# Designing an antibody against a Hymenobacter protein

An aspartate on a loop, right beside another aspartate, gives this site a distinctly acidic edge. The target is a carboxypeptidase regulatory-like domain-containing protein from Hymenobacter, possibly just one domain of it, and the binder is an antibody Fv. All structures and binding outcomes here are computed rather than measured.

Target: MREQEVVHFRTVPGKAPVLFGQVQAVDDAGRYPMATSSVSVDGKVYYTNALGAYRVPVAVGKHQLVVEHTGVRSSRASVKVEPGDSVQVNFYLRYAD

Starting antibody: VH: EVQLQQSGAELVKPGASVKLSCTASGFSILNFYMHWVKQRPEQGLEWIGRIYPATGSTKYDPKFQGKATITADTSSNTAYLQLSSLTSEDTAVYYCARLFYRRYWGQGTTLTVSS VL: DIVLTQSQKFMSTSVGDRVSVTCKASQNVGNKFAWYQQKPGQSPKALIYSASKRFSGVPDRFTGSGSGTDFTLTISNVQSEDLAEYFCQQFTNDLVTFGGGTKLEIK

A model of the two together, with the target as the first chain:
Amino acid sequence: MREQEVVHFRTVPGKAPVLFGQVQAVDDAGRYPMATSSVSVDGKVYYTNALGAYRVPVAVGKHQLVVEHTGVRSSRASVKVEPGDSVQVNFYLRYAD
Amino acid sequence: EVQLQQSGAELVKPGASVKLSCTASGFSILNFYMHWVKQRPEQGLEWIGRIYPATGSTKYDPKFQGKATITADTSSNTAYLQLSSLTSEDTAVYYCARLFYRRYWGQGTTLTVSS
Amino acid sequence: DIVLTQSQKFMSTSVGDRVSVTCKASQNVGNKFAWYQQKPGQSPKALIYSASKRFSGVPDRFTGSGSGTDFTLTISNVQSEDLAEYFCQQFTNDLVTFGGGTKLEIK
Repeated sequence: MREQEVVHFRTVPGKAPVLFGQVQAVDDAGRYPMATSSVSVDGKVYYTNALGAYRVPVAVGKHQLVVEHTGVRSSRASVKVEPGDSVQVNFYLRYAD
Repeated sequence: EVQLQQSGAELVKPGASVKLSCTASGFSILNFYMHWVKQRPEQGLEWIGRIYPATGSTKYDPKFQGKATITADTSSNTAYLQLSSLTSEDTAVYYCARLFYRRYWGQGTTLTVSS
Repeated sequence: DIVLTQSQKFMSTSVGDRVSVTCKASQNVGNKFAWYQQKPGQSPKALIYSASKRFSGVPDRFTGSGSGTDFTLTISNVQSEDLAEYFCQQFTNDLVTFGGGTKLEIK
């Protein structure tokens, strides 16, 4: 099972770059949004909404993402953001004991 | 320890409504679909529907549209099943369940609709 | 609408036997399929997920097989405590359906 999915979108010139995406819990019974998951971007913490979504404006350059939720193994991604990028990073998490 | 604790047995008259409850301990219902299932004596399990408590989004089996209303209160960690316009066909045991990752079932609530 | 059919409503067996409970889906459900056991007076207990994987604590004598439309729960070396009703279940298109159940009697 892929833990992350990264898609780069080129946006209108002059628009601030963003990181965005969804955090989902996954098993054989389906996929469920994970509301109130912690999404850390370069150490600054954001939270997913009721649909498991997040959106963070960022500077151009490399960024480290860490997703955490109670009962779930943390998930990490590194992404490079270029001028005018919107980068979608989706996380697919499994509950652990 | 995970538990789904359901409300007690109900004896009601035809035409009335009833609201059954299911309180979770050991996990938060926020990020799990909470399901309701009907079982009549000597019959199988019938899925009624489910709620996603984070959004309040519901989905029902067509046979229960208009009969059942599922709600949740995340602050009390409780899911509810309301049944309206009760008839003898609603006499059953009703279960709440979590059916994702580890599976948990409540102990069941017996509803008797007596004329 | 997906229908799960358990063609045998009742089955009778003896301790030590091998018995197979079958379930047929009206449409392909892949491996989004589970088996439950319900002993008299108890709530259902999950046995099998993903068509063939046992939940923790389920004895090895319970084996799930099949995919798509035809599924089987096999109980080898049947024990007296296996007296129960067995239900199949599917999870396609955000809907849940149960089979009609198969009551297993132990002679």

H: and L: mark the antibody's heavy and light chains, and residues without a prefix are the target's. Numbering is sequential along each chain. Each round makes substitutions in the best design so far, called the reference.

Round 1. Q: Would the antibody bind better or worse after H:L99I? A: Worse, the prediction says, so the starting design stays. In CDR-H3, leucine only grazes A29, and isoleucine makes no lasting contact. L:F91 gains packing against D28, but H:R103 loses its salt bridge to D27. Branching nearer the backbone may nudge the loop.

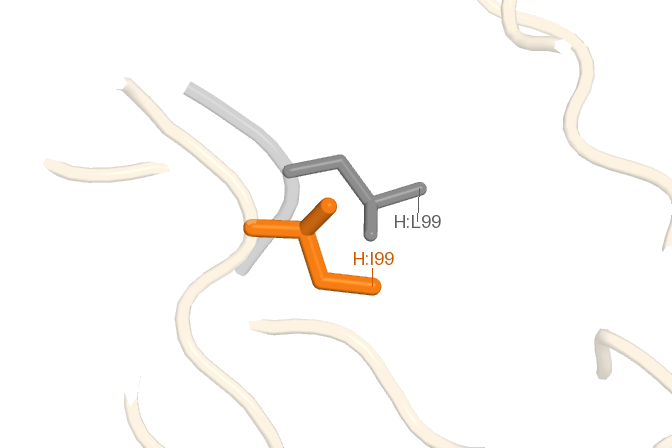
H:L99I, with no target residue close enough to draw; close-ups show old side chains in gray, new ones in orange and target residues in blue. Only one of the repeated predictions is pictured each time, with dashes for its possible hydrogen bonds; some don't hold up in repeat predictions, and the text doesn't count them.

Round 2. Q: Are H:Y52S and L:F91Y worth making? A: Probably, yes: a gain in binding is predicted, and this becomes the reference. In CDR-H2, serine trades tyrosine's packing and backbone hydrogen bond at P33 for a hydrogen bond to Y32. In CDR-L3, the new tyrosine keeps A29 and adds packing and a hydrogen bond with D28, whose carboxylate suits a hydroxyl donor. L:K32 replaces L:S50 as a hydrogen-bond partner of D28. Neither substitution can take sole credit.

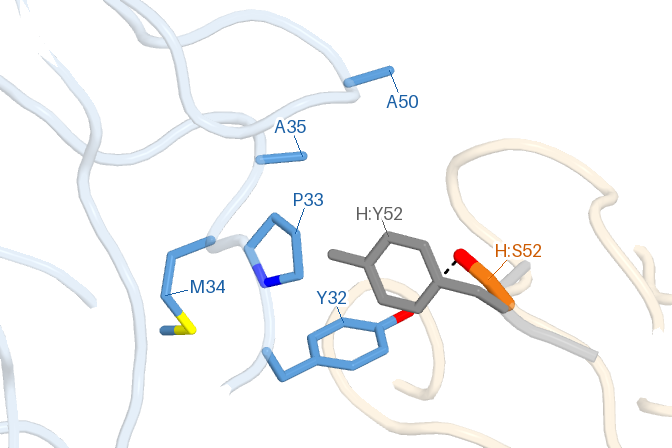
H:Y52S beside target residues Y32, P33 and A35.

Round 3. Q: Do H:F32P, H:S52D and H:F100L strengthen binding? A: No, predicted binding gets far weaker. In the reference, H:F32 rests on Y95, H:S52 bonds to Y32, and H:F100 lies against A25, V26, D27, Y32 and Y95. The variant cannot be placed reliably, so lost aromatic packing and added negative charge are only plausible causes.

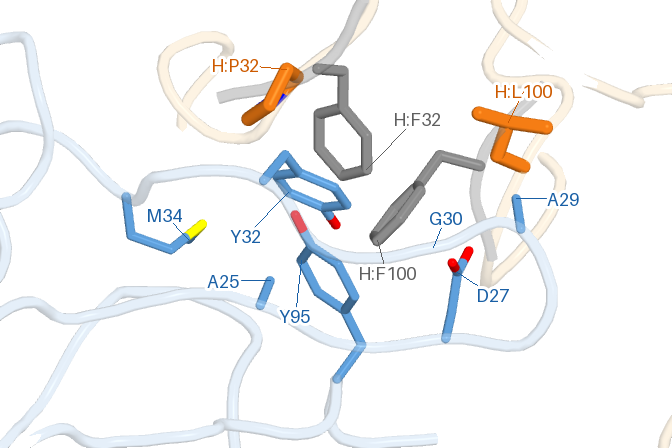
H:F100L and H:F32P with target residues including D27, Y32 and Y95.

Round 4. Q: How does H:F32S with L:Y49F stack up against the reference? A: Behind it in predicted binding. In CDR-H1, serine gives up packing on Y95 for a backbone hydrogen bond with Y32. Without its hydroxyl, framework residue L:49 only brushes D28. L:S50 gains a hydrogen bond to D28, apparently too little to offset the lost packing.

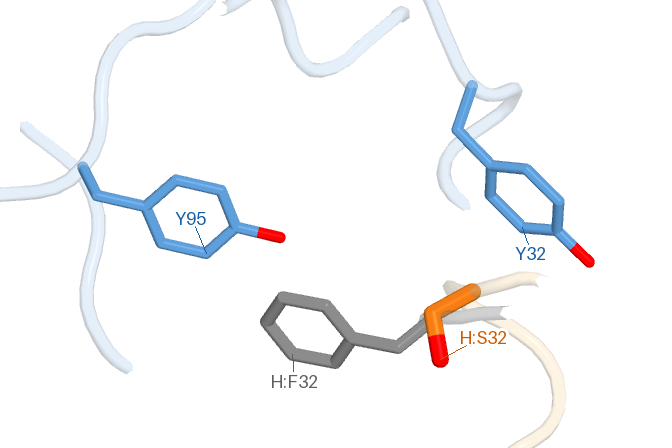
H:F32S beside target residues Y32 and Y95.

Round 5. Q: Are H:N31D and H:A54D together deleterious to binding? A: Yes, severely so in the prediction, and no dependable bound arrangement emerges. H:N31 ordinarily packs against M34 and hydrogen-bonds to H69 and the A35 backbone, while H:A54 skims Y32, A35 and A50. Aspartate lacks asparagine's donor group, and burying charge at either position could be costly.

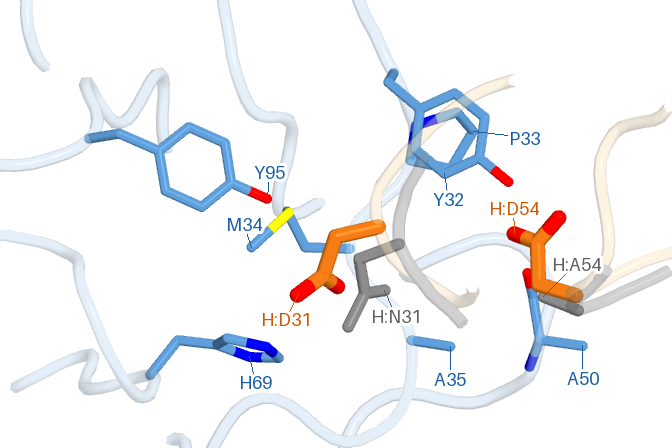
H:N31D and H:A54D laid onto the reference's pose, near target residues M34, A35, A50 and H69.

Round 6. Q: True or false: H:N31A, H:P53A and H:Y101F make a weaker binder. A: True, as computed. H:A31 loses the hydrogen bonds to A35 and H69, and H:A53 loses a faint touch on Y32. H:F101 keeps the backbone bond to D27 and spreads across A25, V72, L93, R94 and Y95. Other packing appears too, but H:F32 and H:F100 leave Y95, and L:Y49 leaves D28. The new packing seemingly cannot repay these losses.

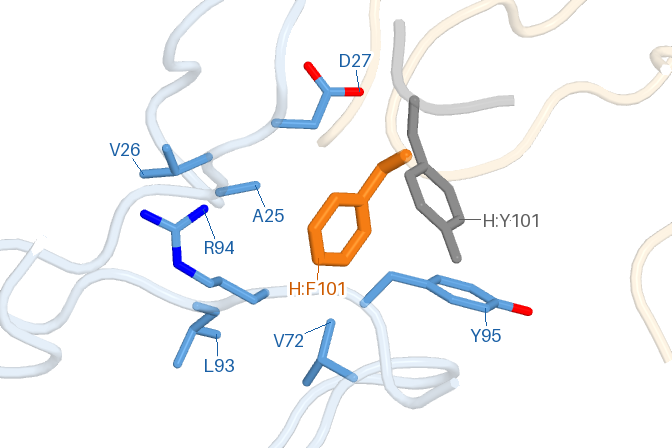
H:Y101F among target residues including D27, V72, L93 and Y95.

Round 7. Q: Would binding be better or worse after H:F100H? A: Better, by prediction, and the substitution is carried forward. Histidine gives up much of phenylalanine's packing but stays against Y32 and hydrogen-bonds to D27. H:Y101 gains packing on D27, while H:R103 loses its salt bridge there. A ring that can donate a hydrogen bond probably suits this acidic spot better than a nonpolar one.

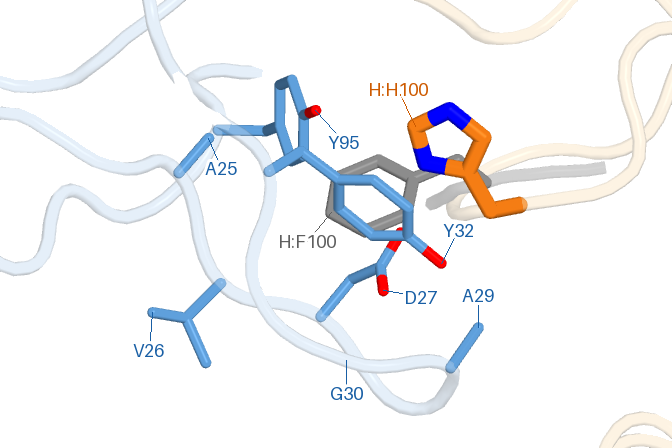
H:F100H with target residues including D27, Y32 and Y95.

Round 8. Q: Is it worth combining H:L30R, H:F32I and H:R103H? A: Probably not; binding is predicted to fall sharply. The reference has H:L30 against T36, H:F32 against Y95 and H:R103 in a salt bridge with D28. Shorter, mostly neutral histidine would struggle to keep that bridge, though the variant's placement is too uncertain to tell.

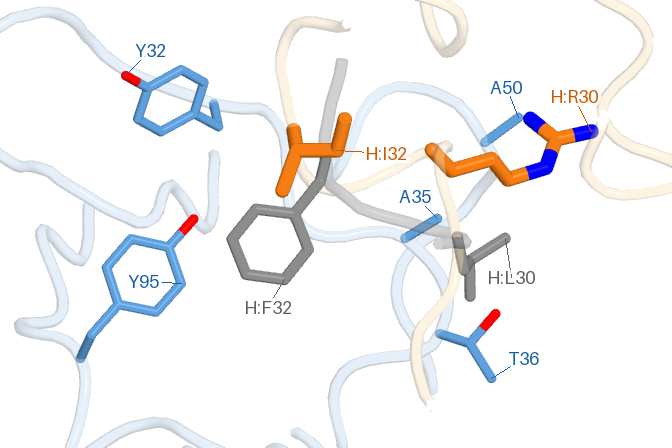
H:L30R and H:F32I near target residues Y32, T36 and Y95.

Round 9. Q: Do H:H100F and H:Y101H strengthen binding? A: No, modelled binding gets weaker. Phenylalanine recovers its broad packing but forfeits the hydrogen bond to D27. H:H101 keeps Y95 and the backbone bond to D27, yet lacks the bond that the reference's tyrosine makes to D97. H:S52 regains its bond to Y32 and H:R103 its bridge to D27, apparently without making up the difference.

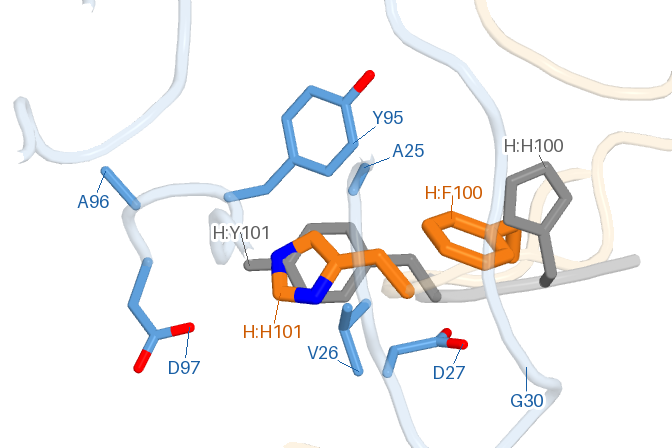
H:H100F and H:Y101H near target residues D27, Y95 and D97.

Round 10. Q: How does a variant with H:L30N, H:R103L and L:Y49S compare with the reference? A: Far behind in predicted binding, with no trustworthy geometry to inspect. Leucine cannot replace arginine's salt bridge to D28, and serine may be too short to pack there. Asparagine also makes the contact point for T36 more polar. Any of these could contribute.

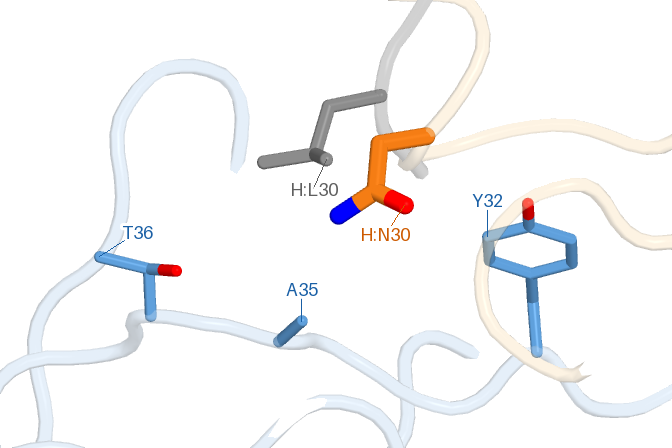
H:L30N beside target residues Y32, A35 and T36.

Round 11. Q: Is the combination of H:F32M, H:Y101F and L:Y49E deleterious? A: Yes, binding is expected to suffer. Methionine still meets Y95, as does H:F101, but the latter has no hydroxyl for D97. Glutamate puts a negative charge near D28, where repulsion is likely, although L:S50 picks up a hydrogen bond there.

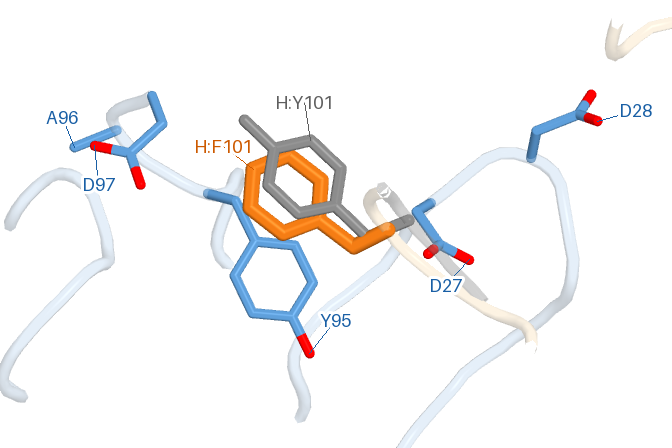
H:Y101F near target residues D27, Y95 and D97.

Round 12. Q: True or false: H:F32L, H:T55K and H:Y101L weaken binding. A: True, and the predicted drop is large. Leucines replace the rings that meet Y95, removing the hydroxyl for D97 as well, and a long, charged lysine replaces the threonine against A50. The modelled complex is too doubtful to show which matters most.

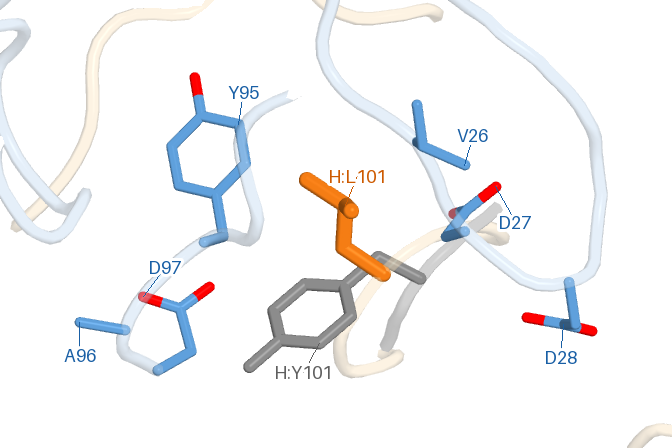
H:Y101L near target residues D27, Y95 and D97.

Round 13. Q: Would the antibody bind better or worse with H:S52Y, H:G56R and H:S57A? A: Better, as computed, and this becomes the reference. H:S52 has no stable contact by now, whereas the restored tyrosine reaches Y32 and P33 and hydrogen-bonds to the P33 backbone. H:H100 gains a bond to Y32, and H:T55 leaves A50. The tyrosine is a plausible contributor but is not tested alone. H:56 and H:57 hold no contact before or after, so their part is unexplained.

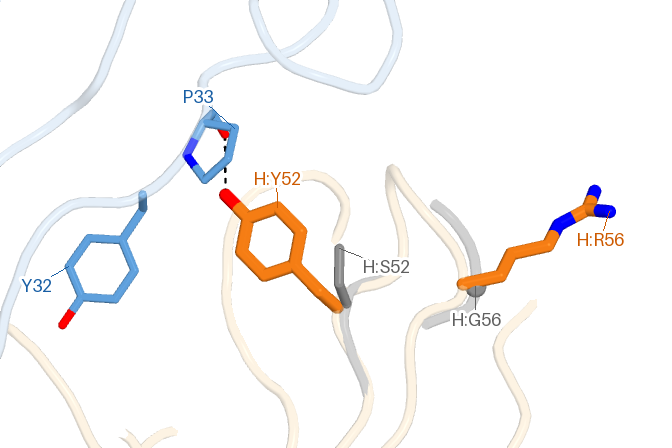
H:S52Y and H:G56R with target residues Y32 and P33.

Round 14. Q: Are H:F32Y and H:Y101R worth adopting? A: Probably not; binding is predicted to fall. Both new residues still lie against Y95, and the backbone bond to D27 survives. However, D97 loses its hydrogen bond from H:101 and the salt bridge it now has with H:R102, which may explain why extra positive charge brings no gain.

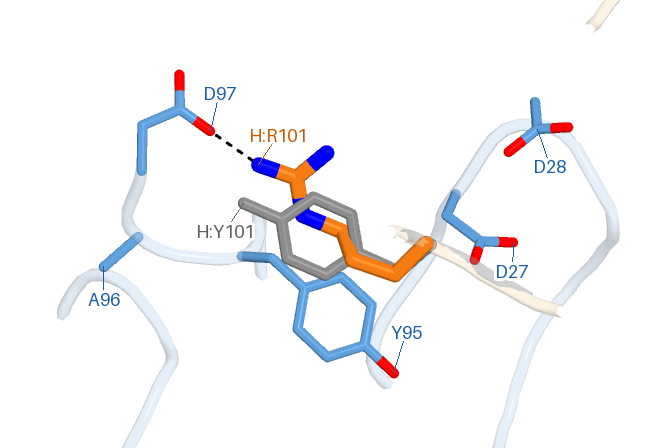
H:Y101R near target residues D27, Y95 and D97.

Round 15. Q: Do H:A54G and H:Y101W strengthen binding? A: No, it is predicted to weaken. Glycine drops a light touch on A35 and still grazes A50. Tryptophan keeps Y95 and the backbone bond to D27 but makes no bond to D97. H:H100 also loses its bond to D27 and H:R102 its bridge to D97, perhaps because the larger ring shifts the loop.

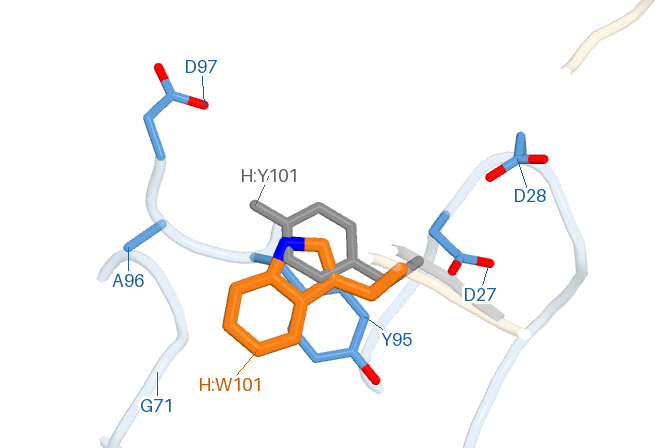
H:Y101W near target residues D27, G71, Y95 and D97.

The best design overall comes from round 13. It carries H:G56R, H:S57A, H:F100H and L:F91Y, with H:52 back to tyrosine. Its interface is confidently modelled, and it is predicted to bind far better than the start.

Final antibody: VH: EVQLQQSGAELVKPGASVKLSCTASGFSILNFYMHWVKQRPEQGLEWIGRIYPATRATKYDPKFQGKATITADTSSNTAYLQLSSLTSEDTAVYYCARLHYRRYWGQGTTLTVSS VL: DIVLTQSQKFMSTSVGDRVSVTCKASQNVGNKFAWYQQKPGQSPKALIYSASKRFSGVPDRFTGSGSGTDFTLTISNVQSEDLAEYFCQQYTNDLVTFGGGTKLEIK

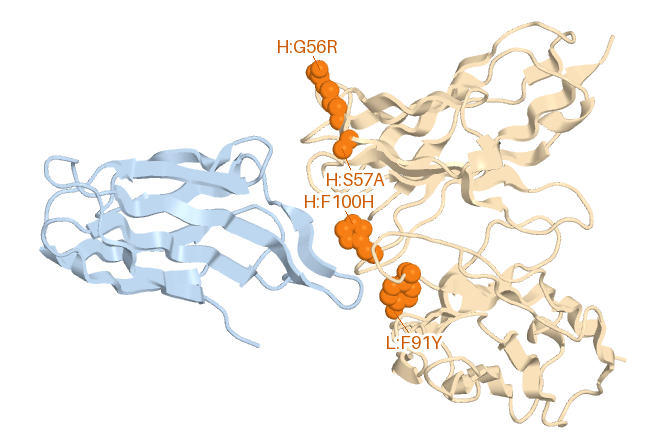
The final complex, with the target pale blue, the antibody pale orange and side chains that differ from the start as orange spheres.

Around the target's aspartates, the predictions favor well-placed hydrogen-bond donors and positive charges. Histidine at H:100, bonding to D27 and Y32, has the clearest support because it is tested alone. D28 takes a salt bridge from H:R103, a hydrogen bond from L:Y91, another to its backbone from L:K32, and packing from L:Y49. D97 pairs with H:R102 and H:Y101, whose tyrosine also covers Y95.

Elsewhere they favor rings and a neutral amide: H:F32 against Y95, H:Y33 and H:Y52 around Y32 and P33, and H:N31 bonding to A35 and H69, with nonpolar H:L30 beside T36. They disfavor acidic residues near D28 or at H:31 and H:54, loss of the H:R103 charge, and replacement of H:F32 or H:Y101, although each of these cautions rests on substitutions made in combination.